Scientist: The target is an HTH HARE-type domain-containing protein from bacteria: MENQQEIILKTLEILLEIQLSSVKKALGKDVSKSNIIRRKSVKRKSMIEYCVQILTGEQGPLHVDKLVNILEERFGRVTDRDPLSSALAKKAKQGLLVRRVSPAMFEILS

The starting antibody Fv, numbered sequentially along each chain (H: heavy, L: light, target residues unprefixed), is: VH: QVQLQQSGTELKKPGASVKISCKATGYTFTKHAIEWIKQRPGHGLEWIGEIFIRSGYTNYNENFKGKATFTANTSSNTVYMQLSSLTSEDSAVYYCARYQNEVPLAYWGQGTLVTVSA VL: DIVMTQSQKFMSTSVGDRVSVTCKASQNVNDFLAWYQEKPGQSPKTLIYSASNRYSGVPDRFTGSASGTDFTLTITNVQSEDLAEYFCQQHLSLPFTFGGGTKLEIK

The two are predicted to dock like this:
């Protein structure tokens, strides 16, 4: 229900932006917004998605401090330790994506 | 802008060691890890490992543990890779490289040729 | 280790042709897949990242695609300057690994 409606609305939004860009071009107006929309359609990975993939690729659990460092120096994604640790702990409590092995230590949930 | 400048060609004898430098310019040195890659004809490209500059963390490909050692000098914005106990198997071009966000190895050094011969 | 297999080591083609270079991962790498071009006497250069995104400055005749663990670099309207070796790389799991390379020869 929500997923299908969201897909429809996002698709409609894209189509309306394309039509608006075409009208603006025909009227001799600036179409720089259409270029911005095209760039934004390239989806960036979330912080949690990067953490899951880091943990998937590593043997054994990782401390959140190491996750923070890898996110920044490899992927250019800056985050604070405590918000990241809290987000991962929430996923682990829900039984989703990761497992908390000990305080501040996480591994992939297989 | 971003540039990785490597040291020049090395000619070495078996059993020696070599230290290759990779000087970084055009960005904040401590914010980006450096990757090292070996290219040997017939063996393609091989990831040696990476060094995280601020933390000092390293990851080594198991095949290079005991062979390669990474260090960094934040005063000169330079990463070093030392190869020990050289053999003919170590004859290759060695590259340093760096991520740009989601783009792996977006910036490459020019490569350093190491030749090991008796 | 994740093995990246480029089954074609050599390919020969002509200017204007369409050619596809294939790469197979031994296990799921999601979209942590890149393609590199190495021209004679030059350092490798990134062509494709995230399996299908062209890096800055890469001509649109280069296209990356994926189906499961099968990855394809397609070059349309091949030009003489496309004489190079092409490598795939996974960067999901340590150690990061490359395909064996595919040398493209242009007649």
């Amino acid at each position: 229900m929500e997923n299908q409606q969201e897909i429809i609305l996002k698709t409609l939004e894209i189509l309306l932006e394309i039509q608006l860009s075409s009208v603006k071009k025909a009227l001799g107006k600036d179409v720089s917004k259409s270029n911005i929309i095209r760039r934004k359609s390239v989806k960036r990975k979330s912080m949690i998605e990067y953490c899951v993939q880091i943990l998937t690729g590593e043997q054994g659990p990782l401390h959140v401090d190491k996750l923070v460092n890898i996110l920044e120096e490899r992927f250019g994604r800056v985050t604070d330790r405590d918000p990241l640790s809290s987000a991962l702990a929430k996923k682990a409590k829900q039984g989703l994506l990761v497992r908390r092995v000990s305080p501040a230590m996480f591994e992939i949930l297989s | 802008q971003v540039q990785l400048q490597q040291s020049g060609t090395e000619l070495k004898k078996p059993g020696a060691s070599v230290k290759i430098s990779c000087k970084a310019t055009g960005y904040t040195f401590t914010k980006h890890a450096i990757e090292w890659i070996k290219q040997r004809p017939g063996h393609g490209l091989e990831w040696i490992g990476e060094i995280f500059i601020r933390s000092g963390y390293t990851n080594y490909n198991e095949n290079f543990k005991g062979k390669a050692t990474f260090t960094a000098n934040t005063s000169s914005n330079t990463v070093y890779m030392q190869l020990s106990s050289l053999t003919s198997e170590d004859s290759a071009v060695y590259y340093c490289a760096r991520y740009q966000n989601e783009v792996p190895l977006a910036y490459w050094g020019q490569g350093t040729l190491v030749t090991v011969s008796a | 280790d994740i093995v990246m297999t480029q089954s074609q080591k050599f390919m020969s083609t002509s200017v204007g042709d369409r050619v596809s270079v294939t790469c197979k991962a031994s296990q799921n790498v999601n979209d942590f897949l890149a393609w590199y071009q190495e021209k004679p006497g030059q350092s490798p250069k990134t062509l494709i990242y995230s399996a299908s995104n062209r890096y800055s400055g890469v001509p649109d005749r280069f296209t990356g695609s994926a189906s499961g663990t099968d990855f394809t670099l397609t070059i349309t309207n091949v030009q003489s300057e496309d004489l190079a070796e092409y490598f795939c790389q996974q960067h999901l799991s340590l150690p990061f690994t490359f395909g064996g390379g595919t040398k493209l020869e242009i007649k």

All structures and binding effects here are computed, not measured.

The first trial is L to F at position L:94, in CDR-L3. I need a binder at least as good as the start. Does this clear that bar?

Colleague: Yes, it is predicted to match it. Leucine only grazes G57, E58 and R74. The larger ring rests against G57 and E58, but that brings no clear gain, so the start remains the running best.

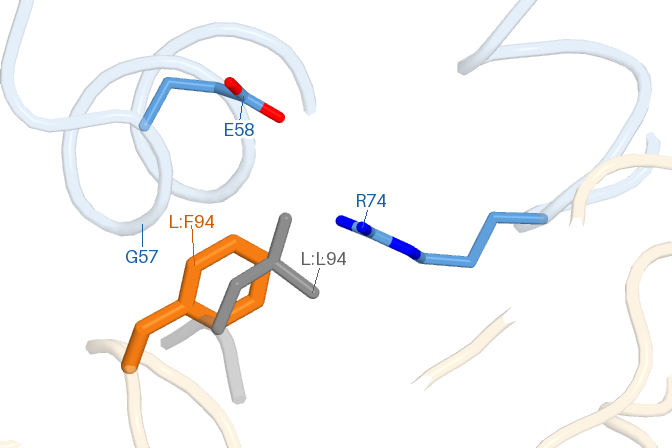
L to F at L:94 near G57, E58 and R74, with the old side chain gray, the new one orange and target residues blue. Here and below, any dashes link polar atoms that lie close in one sampled model; the text follows the consensus of the predictions, so the two can differ.

Scientist: Take K to N at H:31, H to Y at H:32, F to Y at H:52 and I to T at H:53. Tighter or looser?

Colleague: Far looser, by prediction, with no reliable placement on the target. All four original residues touch E73, and H:F52 also lies against I70 and R74. Disturbing that patch may be costly, but no single replacement can be blamed.

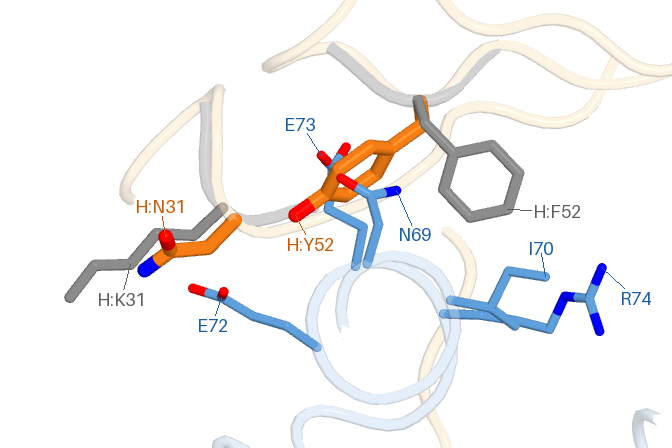
F to Y at H:52 and K to N at H:31, overlaid on the earlier pose near I70, E72, E73 and R74.

Scientist: Any binding benefit from F to Y at L:96?

Colleague: No predicted benefit, no harm. Phenylalanine just brushes R74, while tyrosine hydrogen-bonds to Q53 and R74. Burying a hydroxyl costs it its water, which may offset the new bonds.

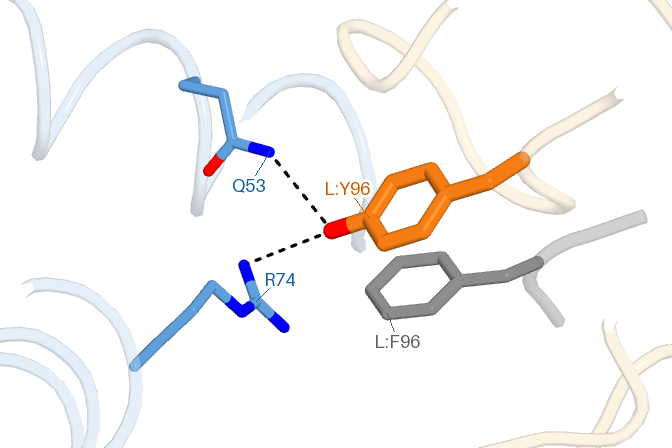
F to Y at L:96, beside Q53 and R74.

Scientist: Does H to Y at L:91 at least equal the running best?

Colleague: Yes, the prediction puts them level. Histidine has no lasting target contact here. The tyrosine variant gains a backbone hydrogen bond to Q53, apparently too little to matter. We keep the start.

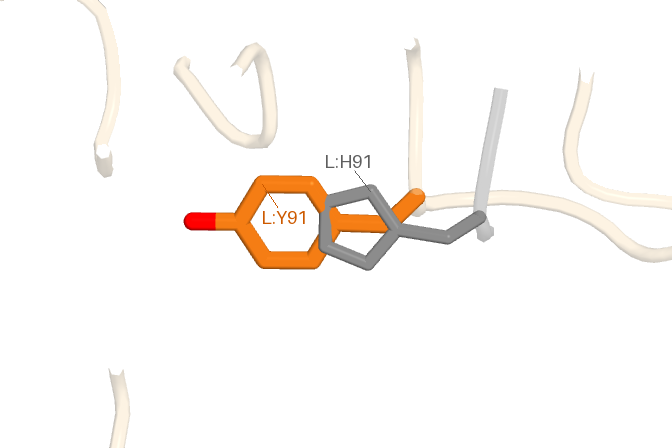
H to Y at L:91, with no target residue close enough to draw.

Scientist: Is the variant with E to D at H:50, Y to R at H:57 and N to D at L:30 tighter or looser?

Colleague: Looser, as modelled. H:D50 keeps the salt bridge to R74, and H:E35 adds another. H:Y57 lies along K66 and N69, whereas arginine pairs with E58 but brings positive charge close to K66. L:30 makes no stable contact either way. Lost ring packing and repulsion could contribute.

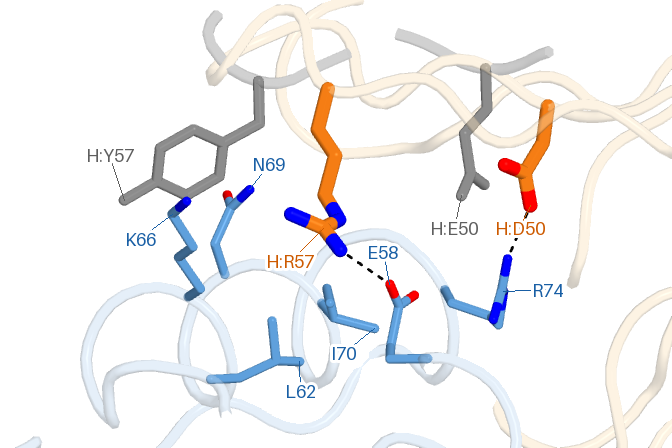
Y to R at H:57 and E to D at H:50, near E58, K66, N69 and R74.

Scientist: Is anything gained from F to S at H:52, I to V at H:53, N to D at L:30 and S to P at L:50?

Colleague: No, the set is a predicted liability. Serine hydrogen-bonds to E73 but gives up the ring's packing across I70, E73 and R74. H:53 and H:R54 lose backbone hydrogen bonds to E73, L:P50 loses a faint touch on K45, and the L:D31 salt bridge to K45 disappears. New contacts from H:E102 to R74 and F75 apparently cannot compensate.

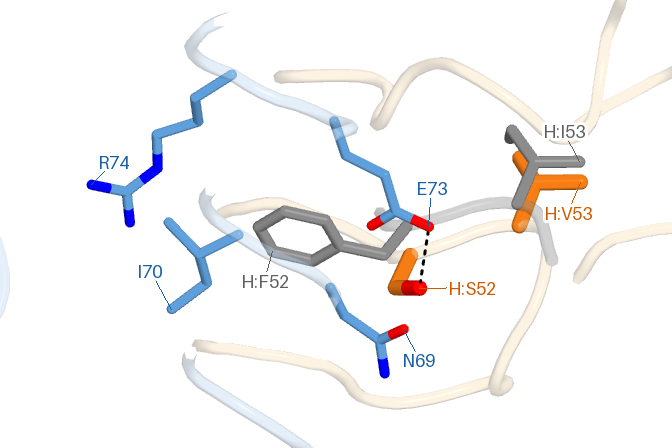
F to S at H:52 and I to V at H:53, near I70, E73 and R74.

Scientist: Do F to Y at H:52, N to G at H:101 and P to N at L:95 together meet the bar?

Colleague: No, they fall short in the prediction. The H:52 ring now meets N69, I70 and E73, leaving R74. The other two positions contact the target only faintly. Removing a proline and adding a glycine could loosen both CDR3 loops, though the cause isn't isolated.

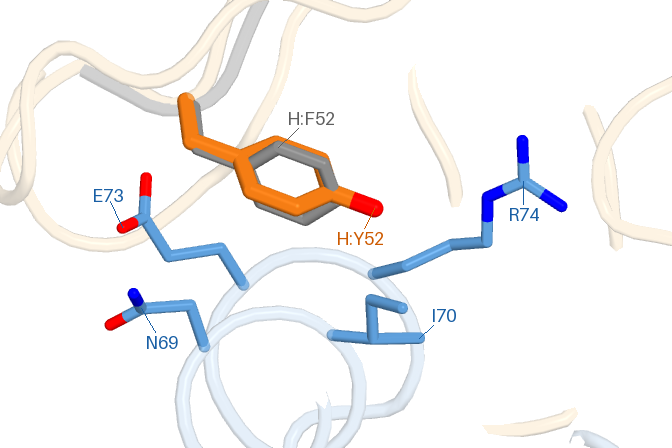
F to Y at H:52 near N69, I70, E73 and R74, with the old binder overlaid on the new pose.

Scientist: What about T to Q at H:30, S to P at H:55 and L to D at L:94: tighter or looser?

Colleague: Much looser, computationally, and no trustworthy complex emerges. H:T30 only skims E73, but H:S55 hydrogen-bonds to N69, which proline's side chain cannot do. Aspartate at L:94 would also put negative charge near E58. Both are plausible causes.

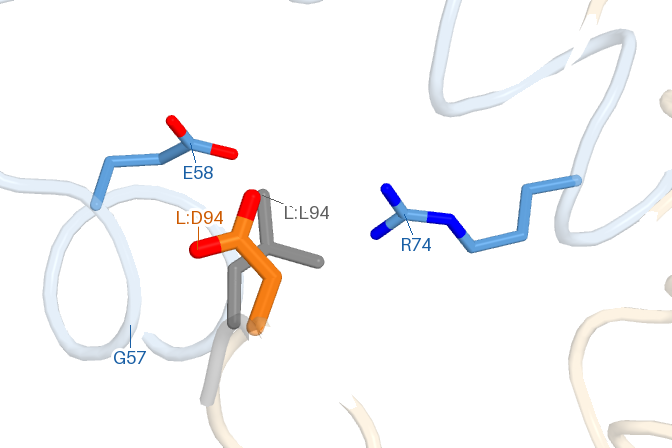
L to D at L:94, overlaid on the earlier pose near G57, E58 and R74.

Scientist: Any benefit from L to Y at L:92, L to F at L:94 and F to Y at L:96?

Colleague: Yes, a predicted benefit, and this becomes the running best. L:92 shifts its contact from Q53 to T56, L:F94 covers G57, and L:Y96 hydrogen-bonds to Q53. H:R54 also gains a salt bridge to E73. The L:94 and L:96 replacements are each neutral alone, so the gain may come from L:Y92 or from the rings working together.

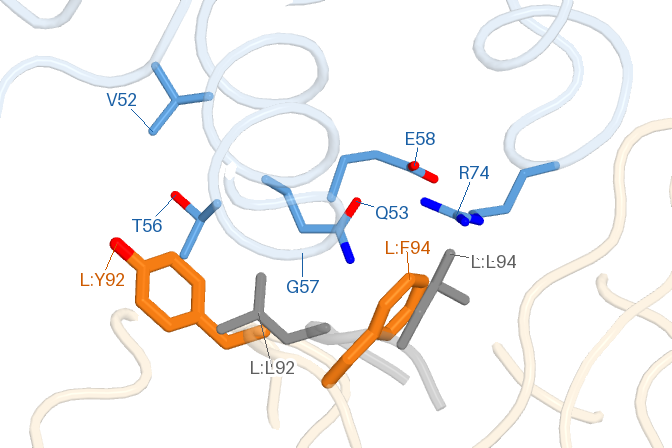
L to Y at L:92 and L to F at L:94, near Q53, T56, G57 and E58.

Scientist: Does F to M at H:52 hold up against that design?

Colleague: Yes, it is expected to bind about equally. Flexible, nonpolar methionine covers the same I70, E73 and R74, suggesting that aromaticity is dispensable here. H:N59 loses its hydrogen bond to E58, and the running best stays.

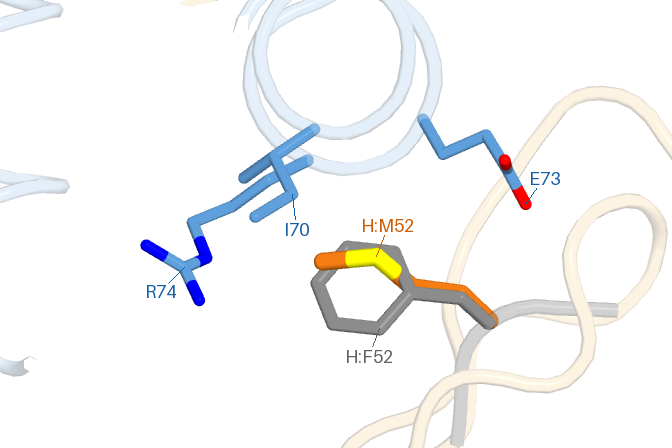
F to M at H:52, beside I70, E73 and R74.

Scientist: Tighter or looser with E to W at H:50, F to L at H:52, Y to Q at H:99 and H to S at L:91?

Colleague: Predicted far looser, with no dependable binding position. Three of these residues surround R74: H:E50 supplies its countercharge, H:F52 flanks it, and H:Y99 lies against it and F75. L:H91 by now has a backbone hydrogen bond to Q53. Dismantling R74's surroundings is a likely explanation.

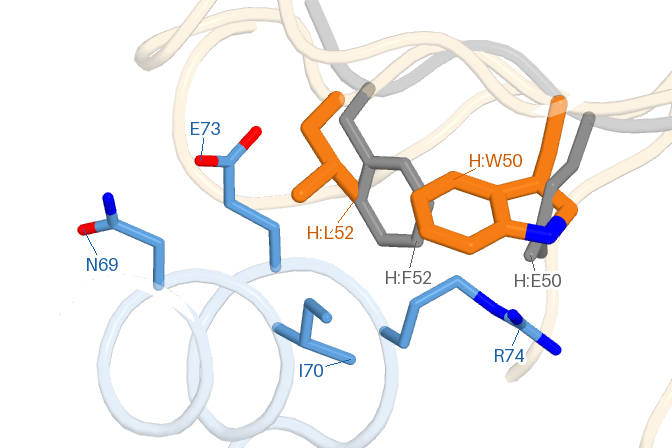
F to L at H:52 and E to W at H:50, near I70, E73 and R74.

Scientist: Does N to Y at H:59 help binding?

Colleague: Yes, the prediction improves, making this the running best. Tyrosine keeps asparagine's hydrogen bond to E58 and adds ring contact with E58 and I70, while H:Y57 settles against N69. That extra buried surface seems to outweigh the backbone hydrogen bonds to E73 lost by H:I53 and H:R54.

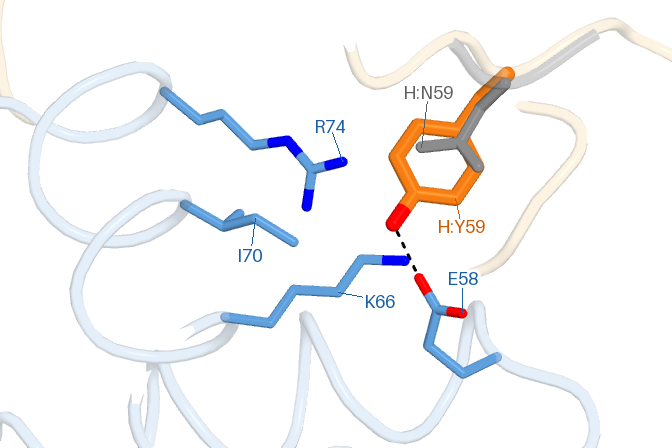
N to Y at H:59, near E58, K66, I70 and R74.

Scientist: Does E to D at H:50, on its own, clear the bar?

Colleague: No, it is predicted to fall far short, without a credible bound arrangement. Glutamate forms a salt bridge to R74, and aspartate is one carbon shorter. It does reach R74 in the earlier, also weaker, triple variant, so the shorter reach may be a strain whose cost depends on its neighbours.

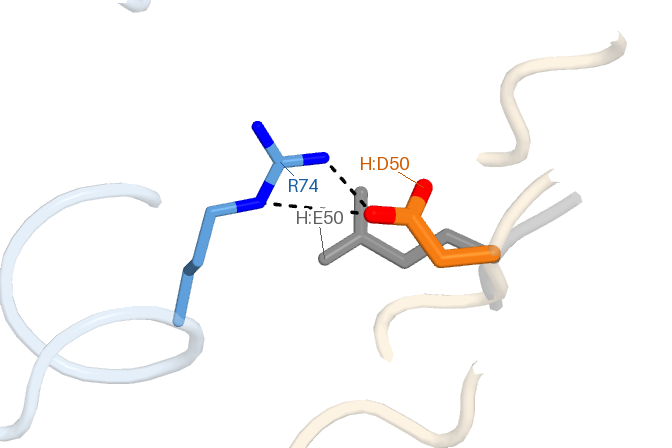
E to D at H:50, beside R74.

Scientist: And F to M at H:52, Y to F at L:55, H to Y at L:91 and S to N at L:93: tighter or looser?

Colleague: Tighter, as computed, so all four join the running best. H:M52 preserves the packing, and L:55 stays away from the target. L:Y91 keeps the backbone bond to Q53 and reaches F75, while L:N93 sits more firmly against T56. Backbone hydrogen bonds appear from H:R54 to E73, H:E102 to F75 and L:N30 to K45. L:D31 loses both its K45 salt bridge and its unfavourable closeness to E49. The H:52 and L:91 replacements are each neutral in earlier designs, so the credit can't be assigned.

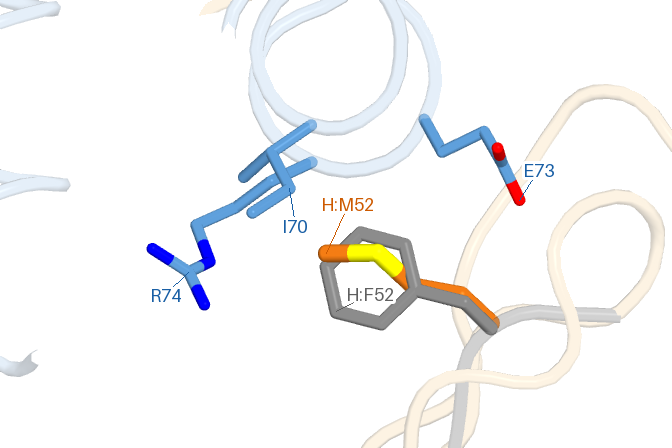
F to M at H:52, with I70, E73 and R74.

Scientist: Any benefit from R to K at H:54, F to I at L:32 and Y to T at L:96?

Colleague: None. They are a large predicted liability, leaving no convincing complex. H:R54 bridges to both E72 and E73, L:F32 nestles against K45, Y50 and Q53, and L:Y96 hydrogen-bonds to Q53. Lysine offers fewer hydrogen-bond donors and the other two are smaller, so several anchors may weaken at once.

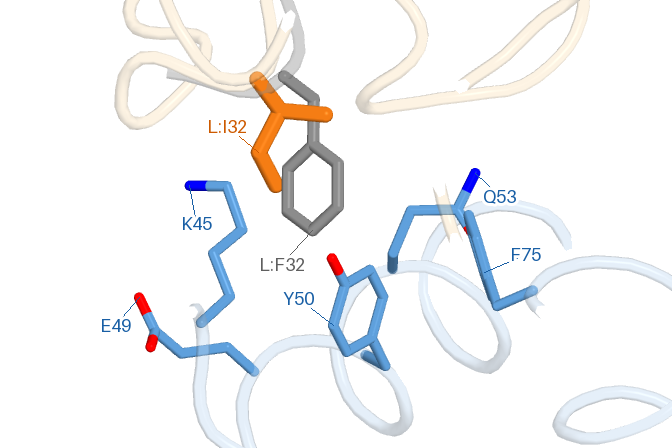
F to I at L:32, overlaid on the earlier pose near K45, Y50 and Q53.

Scientist: Which design is best overall, and what does this target want?

Colleague: The best carries H:M52, H:Y59, L:F55, L:Y91, L:Y92, L:N93, L:F94 and L:Y96, and is predicted to bind far better than the start: VH: QVQLQQSGTELKKPGASVKISCKATGYTFTKHAIEWIKQRPGHGLEWIGEIMIRSGYTYYNENFKGKATFTANTSSNTVYMQLSSLTSEDSAVYYCARYQNEVPLAYWGQGTLVTVSA VL: DIVMTQSQKFMSTSVGDRVSVTCKASQNVNDFLAWYQEKPGQSPKTLIYSASNRFSGVPDRFTGSASGTDFTLTITNVQSEDLAEYFCQQYYNFPYTFGGGTKLEIK

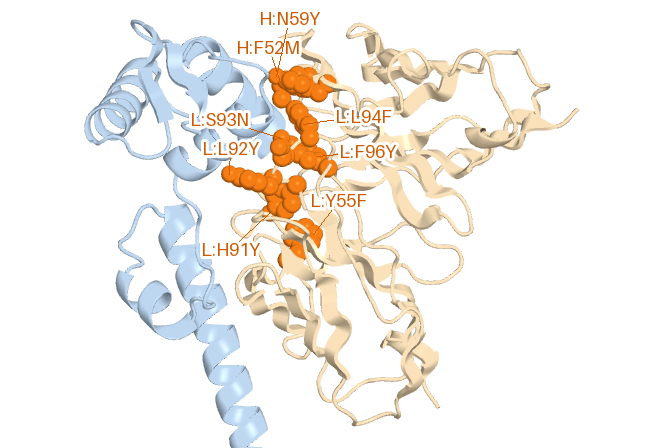
The final complex, with the target pale blue, the binder pale orange and side chains differing from the start as orange spheres.

Colleague: The predictions favor matching charges: full-length glutamate at H:50 for R74, arginine at H:54 for E72 and E73, and glutamate at H:102 for R44, though only H:50 is probed alone. H:52 suits phenylalanine or methionine across I70, E73 and R74, and H:59 prefers tyrosine beside E58. Rings at H:57, H:99 and L:32 cover K66 and I70, R74 and F75, and Y50, respectively. Aromatics at L:91, L:92, L:94 and L:96, with L:N93, line Q53, T56, G57 and F75, and are favored in combination.

The predictions argue against shortening H:E50. Less certainly, since these come in groups, avoid serine or tyrosine at H:52, proline at H:55, smaller residues at L:32 and L:96, and like charges beside K66 or E58.